A minibinder against a MarR family regulator from Nocardiopsis

An arginine near the start of a helix, flanked by small polar, hydrophobic and acidic side chains, marks the site addressed here on a MarR family transcriptional regulator from Nocardiopsis. All structures and binding effects are computed, and none has been measured.

Target sequence: MIVSMAQDRASEPSEHPDPKLVAELGVIPRLEVYFRRIRTDMPEDVAAVFAEHGLTARHGGVLAQLAVVRSIAVGDLAERMAVSMPTASELAGDLRRAGLVVAEEDPDNRRRTLLSLATDYRPSVEALVAARAAPLRRAMERLTERDRAGFAAGLRAWAEELRDR

Starting binder, 89 residues: GLREEARRRARELAEVLERLRAGDPAAYLELEAAEQRLYRAYKRLQRAGELDPELARRIRRLFFLAVFRGMKNPEGERAFDRAVAEELR

In silico complex, binder last:
């Protein structure tokens, strides 16, 4: 069996994964679920819209981005989410049709479309984002200033590597 | 056709959801891709006017379960299990 043969040849140290790196990367699947899924109570009004319109986790990601800004151009949204411009446009369009997002022409650049949360849903979406962020916020509060800065720098470095993909 | 493709993608997502409930770590990595493949198939059906009400309901329920990963109470857990089992039949 291929797996068995690979294990037998693991006596070559240069081909062994660094055990520390393997352990550190082992949390990534859980973090990815946290980053991409809503695991806390979703406000009833937002959940009903998701059910009615067949919205997905990526749509939830768009709402999370919009909750932390007043508005954002579609191109900037695509960059923040690491998705293509057509994908960002499609997600925004679905959310607009569902009544969760409004789109307006940028008054300072008529070639840009600005997205924002619909006024009626902003409090519910902000509450959802705050609840989702609570575990991370609590983790950050337990770190020293130095460790928090290192964590932030590591996150930025990681995000930059993903942006170039 | 388009309906057969969408049913195939729905089964794929239901299988990932079942593994996620069972604690399989690999399911976490596969969830977004399975969801997006079904989303694409769903949009193609919609654009083609071939999205019948019953298929639409089943697909949207799977999206909802993928976002929330089920309920936080015994009744919600059973509802999740029934929905996934129905799709995998």
């Amino acid at each position: 069996m291929i797996v068995s043969m690979a294990q037998d040849r693991a006596s070559e140290p240069s081909e062994h994964p660094d055990p520390k790196l393997v352990a550190e990367l082992g949390v990534i699947p859980r973090l990815e679920v946290y980053f991409r899924r809503i695991r806390t109570d979703m406000p009833e009004d937002v959940a009903a819209v998701f059910a009615e319109h067949g919205l997905t986790a990526r749509h939830g990601g768009v709402l999370a981005q919009l909750a932390v800004v007043r508005s954002i151009a579609v191109g900037d949204l695509a960059e923040r989410m690491a998705v293509s411009m057509p994908t960002a446009s499609e997600l925004a369009g679905d959310l607009r049709r569902a009544g969760l997002v409004v789109a307006e022409e940028d008054p300072d650049n008529r070639r840009r479309t600005l997205l924002s949360l619909a006024t009626d849903y902003r409090p519910s979406v902000e509450a959802l984002v705050a609840a989702r962020a609570a575990p991370l916020r609590r983790a950050m509060e337990r770190l020293t200033e130095r460790d928090r800065a290192g964590f932030a720098a590591g996150l930025r470095a990681w995000a930059e590597e993903l942006r170039d993909r | 056709g388009l309906r057969e493709e969408a049913r195939r993608r729905a089964r794929e997502l239901a299988e990932v959801l079942e593994r996620l409930r069972a604690g399989d770590p690999a399911a976490y990595l596969e969830l977004e891709a399975a969801e997006q493949r079904l989303y694409r198939a769903y949009k193609r059906l919609q654009r083609a006017g071939e999205l019948d009400p019953e298929l639409a309901r089943r697909i949207r329920r799977l999206f909802f379960l993928a976002v929330f990963r089920g309920m936080k109470n015994p009744e919600g857990e059973r509802a999740f299990d029934r929905a996934v089992a129905e799709e995998l039949r």

The arginine is target Arg58, and it forms a salt bridge with binder Glu32. The binder meets the target through helix 2, helix 3 and the loop that follows. Each trial is compared with the parent, the best design up to that point.

Trial 1. Placing lysine, histidine and alanine in place of binder Glu32, Tyr39 and Arg40, respectively, is predicted to weaken binding greatly. The variant cannot be placed reliably on the target. In the parent, Glu32 pairs with target Arg36 and Arg58, while Tyr39 lies against target Thr56, His59 and Glu90 and hydrogen-bonds to Asp94. Reversing a charge and shortening the aromatic side chain may outweigh any relief from removing Arg40, which sits near the like charge of target Arg58.

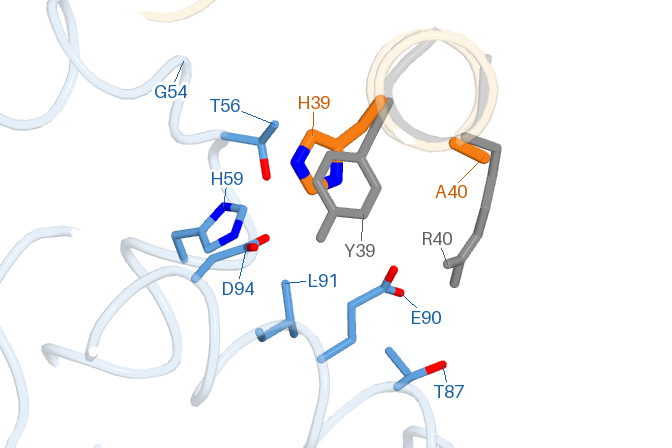
Histidine and alanine in place of binder Tyr39 and Arg40, overlaid on the parent's pose near target Thr56, His59, Glu90 and Asp94, with old side chains gray, new ones orange and target residues blue. The close-ups each come from a single predicted structure, whose polar contacts are dashed; some don't hold up in repeat predictions, and the text doesn't count them.

Trial 2. With asparagine in place of binder Glu32, methionine for Phe64, lysine for Arg69 and isoleucine for Lys72, modelled binding falls sharply. No dependable bound structure emerges. The swaps remove the charges that pair Glu32 with the target's arginines and Lys72 with target Asp41, as well as the ring resting on target Ala47 and Ala51. Any of these losses could contribute.

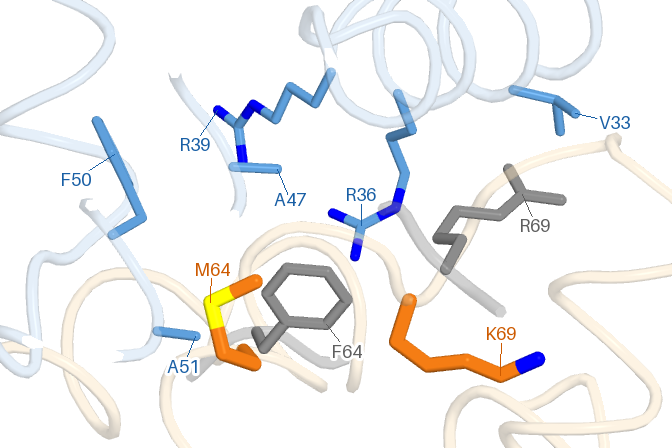
Methionine and lysine in place of binder Phe64 and Arg69, with target Arg36, Arg39, Ala47, Phe50 and Ala51.

Trial 3. Histidine in place of binder Leu29 is expected to leave the binder better able to bind. This helix 2 position is peripheral: leucine grazes target Glu32, and histidine grazes target Arg36. The neighbouring binder Tyr28 gains contact with Arg36, so the benefit may be indirect. The variant becomes the parent.

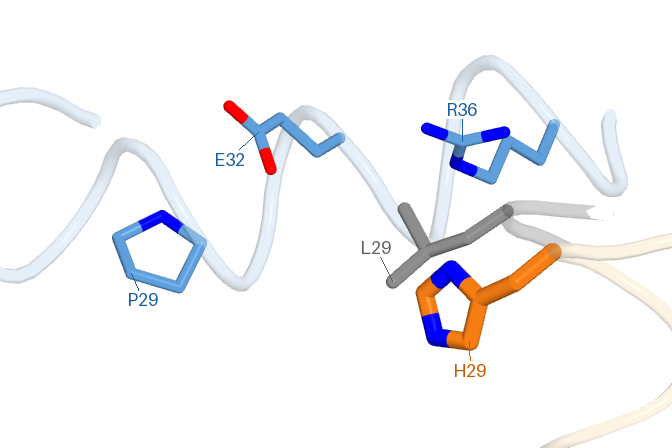
Histidine in place of binder Leu29, with target Pro29, Glu32 and Arg36.

Trial 4. Predicted binding with lysines in place of binder Glu35, Arg60 and Arg69, and alanine for Gly70, worsens greatly. The variant's position on the target is uncertain. In the parent, Glu35 sits against target Thr56 and Ala57 and accepts a hydrogen bond from the Ala57 backbone, a role lysine's amine cannot fill. Arg60 touches target Gly54, and Arg69 and Gly70 hydrogen-bond to the target backbone around Arg36 to Arg39, so several contacts are at risk together.

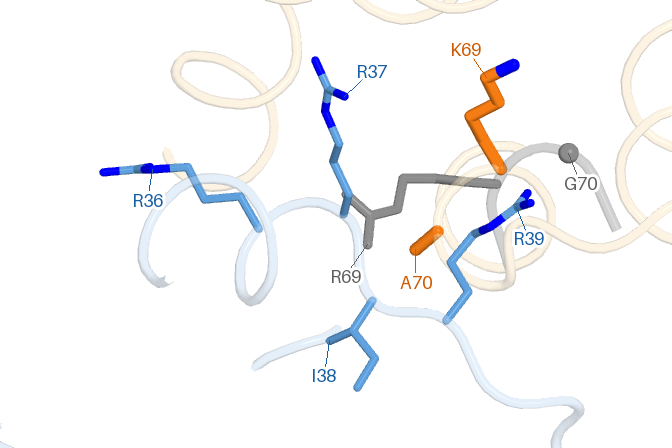
Lysine and alanine in place of binder Arg69 and Gly70, overlaid on the parent's pose beside target Arg36, Arg37, Ile38 and Arg39.

Trial 5. Tryptophan in place of binder Tyr28, tyrosine for Glu32 and valine for Phe63 weaken computed binding substantially. No convincing complex is obtained. The swaps enlarge the ring against target Arg36 and Arg37, remove the acid paired with Arg58, and shrink the side chain covering Gly54 and Thr56. Their effects cannot be separated.

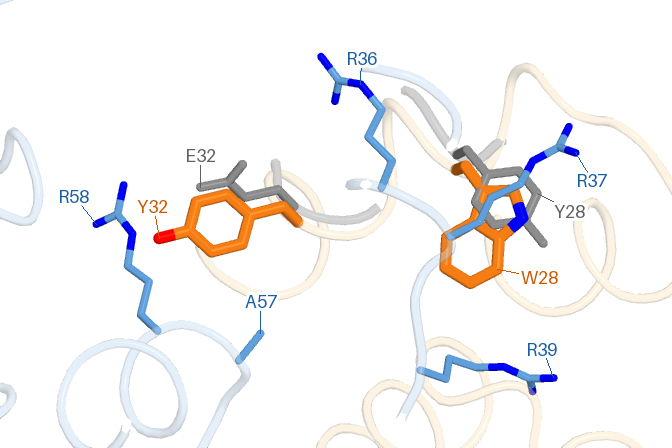
Tryptophan and tyrosine in place of binder Tyr28 and Glu32, overlaid on the parent's pose near target Arg36, Arg37 and Arg58.

Trial 6. The variant with aspartate in place of binder Glu32, tryptophan for Gln36, valine for Phe68 and arginine for Asn73 improves predicted binding. Asp32 keeps the salt bridge to target Arg58. Trp36 gives up glutamine's hydrogen bond to that arginine but lies against both it and target Thr87, as suits a broad ring. Val68 loses contact with target Met42 and Ala47 and only brushes Thr40, and position 73 has no lasting contact before or after. Binder Tyr39 also gains target Leu91, and Phe64 gains target Phe50. All four swaps are carried forward.

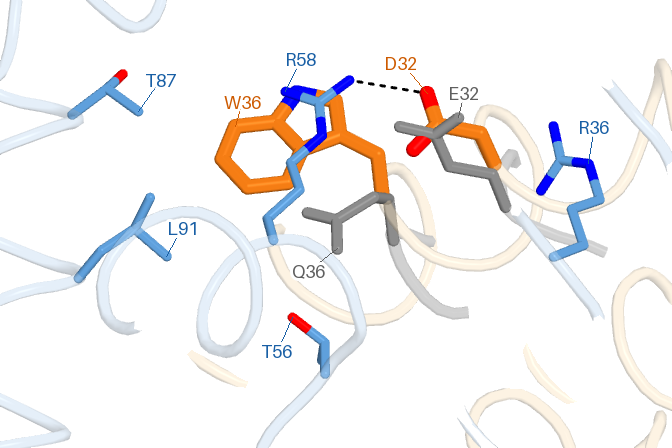
Tryptophan and aspartate in place of binder Gln36 and Glu32, with target Arg58, Thr87 and Leu91.

Trial 7. Leucine in place of binder Tyr28, glutamate for Asp32 and arginine for Lys43 are expected to leave the binder far less able to bind. Leu28 still touches target Arg36 but loses the backbone hydrogen bond to it and the contact with Val33. Glu32 retains the Arg58 salt bridge, and Arg43 adds one to target Glu90 while staying near Asp94 and the like-charged Arg97. Target Leu91 now touches binder Trp36 instead of Tyr39. These modest shifts do not clearly explain so large a drop.

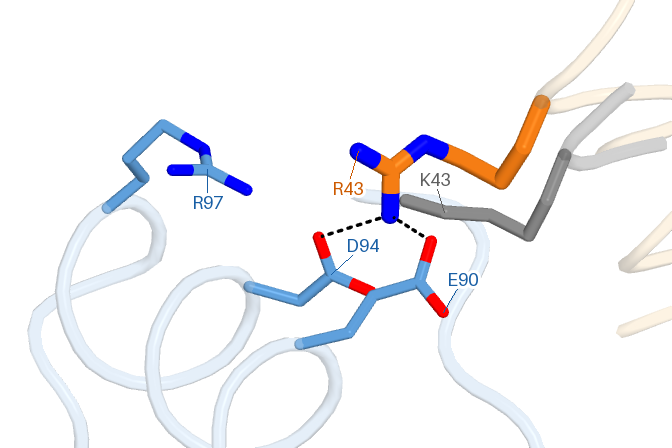
Arginine in place of binder Lys43, with target Glu90, Asp94 and Arg97.

Trial 8. Modelled binding with glycine in place of binder Lys43, tyrosine for Phe63 and proline for Gly70 worsens markedly. The bound arrangement is left unresolved. Glycine removes the salt bridge to target Asp94 and may loosen helix 2. Tyrosine adds a hydroxyl to the ring over target Gly54 and Thr56, and proline restricts a loop position that has no steady contact in this parent.

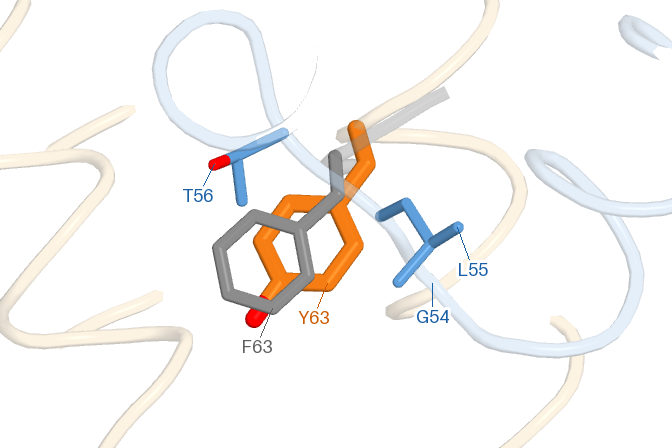
Tyrosine in place of binder Phe63, with target Gly54, Leu55 and Thr56.

Trial 9. Proline in place of binder Tyr28, asparagine for Trp36, leucine for Tyr39 and arginine for Phe64 are predicted to weaken binding severely. The variant finds no reliable placement. It lacks the rings that met target Val33 and Arg36, Arg58 and Thr87, the surface around His59, and the hydrophobic patch of Ala47, Phe50 and Ala51. Losing so much aromatic surface is a plausible cause.

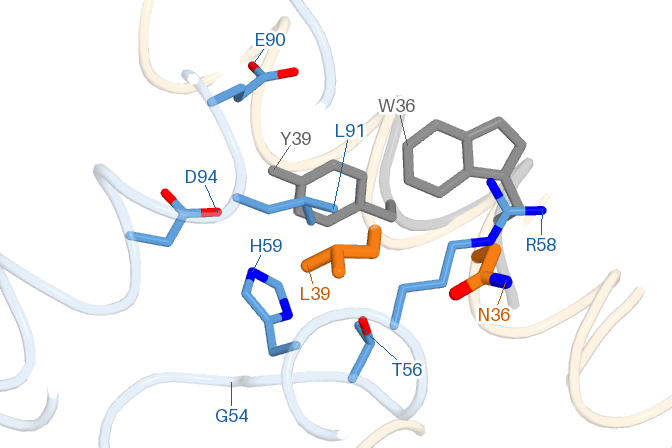
Leucine and asparagine in place of binder Tyr39 and Trp36, overlaid on the parent's pose near target Arg58, His59, Glu90, Leu91 and Asp94.

Trial 10. Methionine in place of binder Tyr39 greatly reduces computed binding. This swap alone leaves no trustworthy complex. Tyrosine fits among target Thr56, His59, Glu90 and Leu91 and hydrogen-bonds to Asp94. Methionine has neither a rigid ring nor a hydroxyl, suggesting that the site needs one or both.

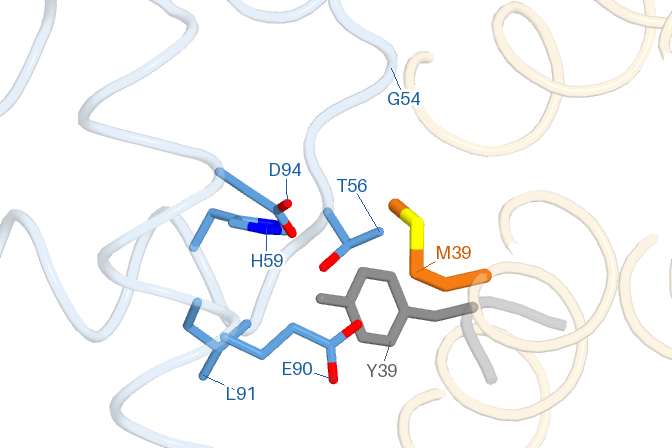
Methionine in place of binder Tyr39, with target Thr56, His59, Glu90, Leu91 and Asp94.

Trial 11. Glutamine in place of binder Trp36 is expected to leave the binder less able to bind. The restored glutamine touches target Arg58 but not Thr87. This isolates one swap from trial 6 and supports a contribution from tryptophan, probably through its wider reach.

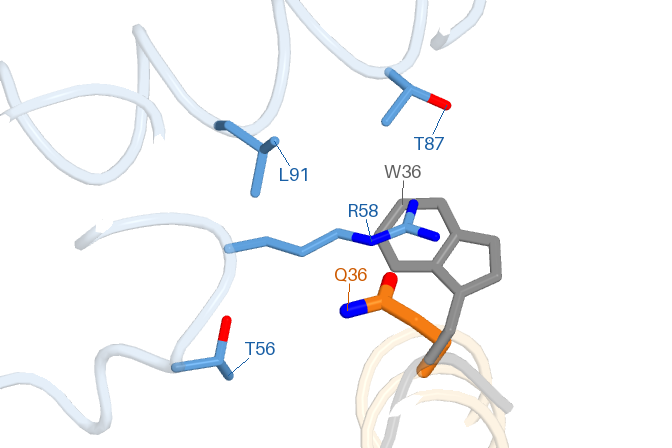
Glutamine in place of binder Trp36, with target Thr56, Arg58, Thr87 and Leu91.

Trial 12. Predicted binding with leucine in place of binder Glu18, glutamate for Pro25 and proline for Met71 improves. Glu25, on helix 2, forms a salt bridge with target Arg37, where proline had no steady contact. Position 18, on helix 1, makes no lasting contact either way. In the loop, Pro71 gives up methionine's contact with target Thr40 and just skims Arg39. The new charge pair is a plausible explanation, though it is not tested alone. All three swaps enter the parent.

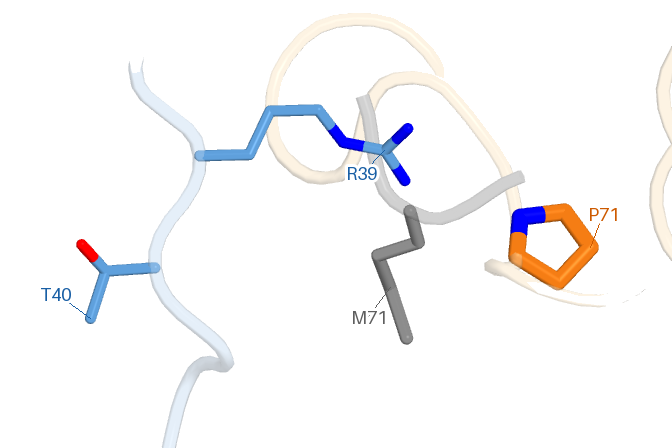
Proline in place of binder Met71, with target Arg39 and Thr40.

Trial 13. Arginine in place of binder Tyr39 weakens modelled binding greatly. It forms a salt bridge with target Asp94 and hydrogen-bonds to the backbone of His53 and Gly54, but loses tyrosine's close fit against His59, Glu90 and Leu91. Nearby contacts rearrange, with binder Trp36 moving from target Thr87 to Leu91. Together with trial 10, this suggests that neither polar bonding nor a flexible hydrophobic chain can replace the phenol ring.

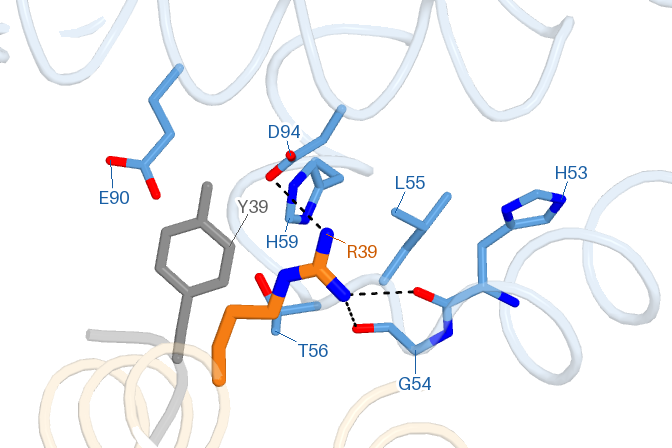
Arginine in place of binder Tyr39, with target His53, Gly54, His59, Glu90 and Asp94.

Trial 14. The variant with glutamine in place of binder Glu35, phenylalanine for Val67 and arginine for Lys72 sharply reduces predicted binding. Gln35 keeps the hydrogen bond to the target Ala57 backbone, though it no longer nestles against that residue. Phe67 retains target Phe50 and trades Thr56 for Met42, Ala57 and Gly60, while Arg72 loses the salt bridge to target Asp41. Binder Phe64 loses target Phe50 and Tyr39 loses Leu91, so the bulkier residue at 67 may be displacing other contacts.

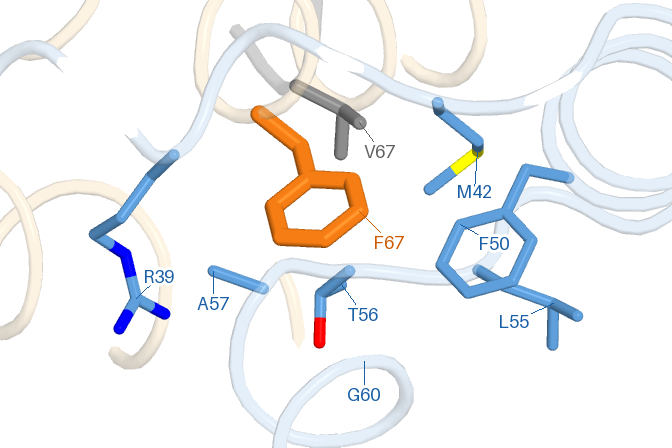
Phenylalanine in place of binder Val67, with target Met42, Phe50, Thr56, Ala57 and Gly60.

Trial 15. Tyrosines in place of binder Glu35 and Phe64, with threonine for Phe63, are expected to leave the binder much less able to bind. No secure binding mode is found. The swaps put a bulky ring beside the target Ala57 backbone, reduce the cover over Gly54 and Thr56, and bring a hydroxyl to the hydrophobic patch around Phe50. Each could be unfavorable.

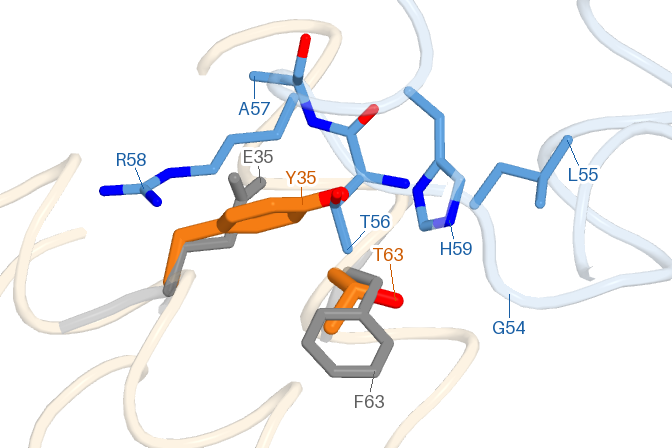
Tyrosine and threonine in place of binder Glu35 and Phe63, overlaid on the parent's pose near target Gly54, Thr56, Ala57 and Arg58.

The best design is that of trial 12, which carries Leu18, Glu25, His29, Asp32, Trp36, Val68, Pro71 and Arg73. Its interface is modelled with confidence, and it is predicted to bind far better than the starting binder.

Final sequence: GLREEARRRARELAEVLLRLRAGDEAAYHELDAAEWRLYRAYKRLQRAGELDPELARRIRRLFFLAVVRGPKRPEGERAFDRAVAEELR

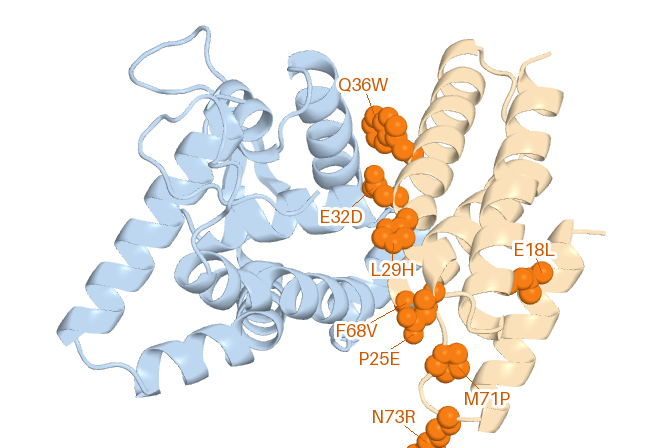
The final complex, with the target pale blue, the binder pale orange and side chains that differ from the start shown as orange spheres.

The predictions favor two aromatic residues on binder helix 2: Tyr39, against target His59, Glu90 and Leu91 and bonded to Asp94, and Trp36, across target Arg58 and Thr87. These preferences, and that for the peripheral His29, rest on single swaps.

Less directly, the predictions favor acids at binder positions 25 and 32 facing target Arg37 and Arg58, and Glu35 at the target Ala57 backbone. Basic residues complete the pattern, with binder Lys43, Arg47 and Lys72 facing target Asp94, Glu90 and Asp41. Binder Tyr28 rests on target Arg36, while Phe63, Phe64 and the compact Val67 cover the target surface from Ala47 to Thr56.

The clearest changes to avoid are methionine or arginine at binder position 39 and glutamine at 36. Removing the acid at 32 or 35, replacing Tyr28, Phe63 or Phe64, and enlarging Val67 also accompany large predicted losses, although only in combination with other swaps.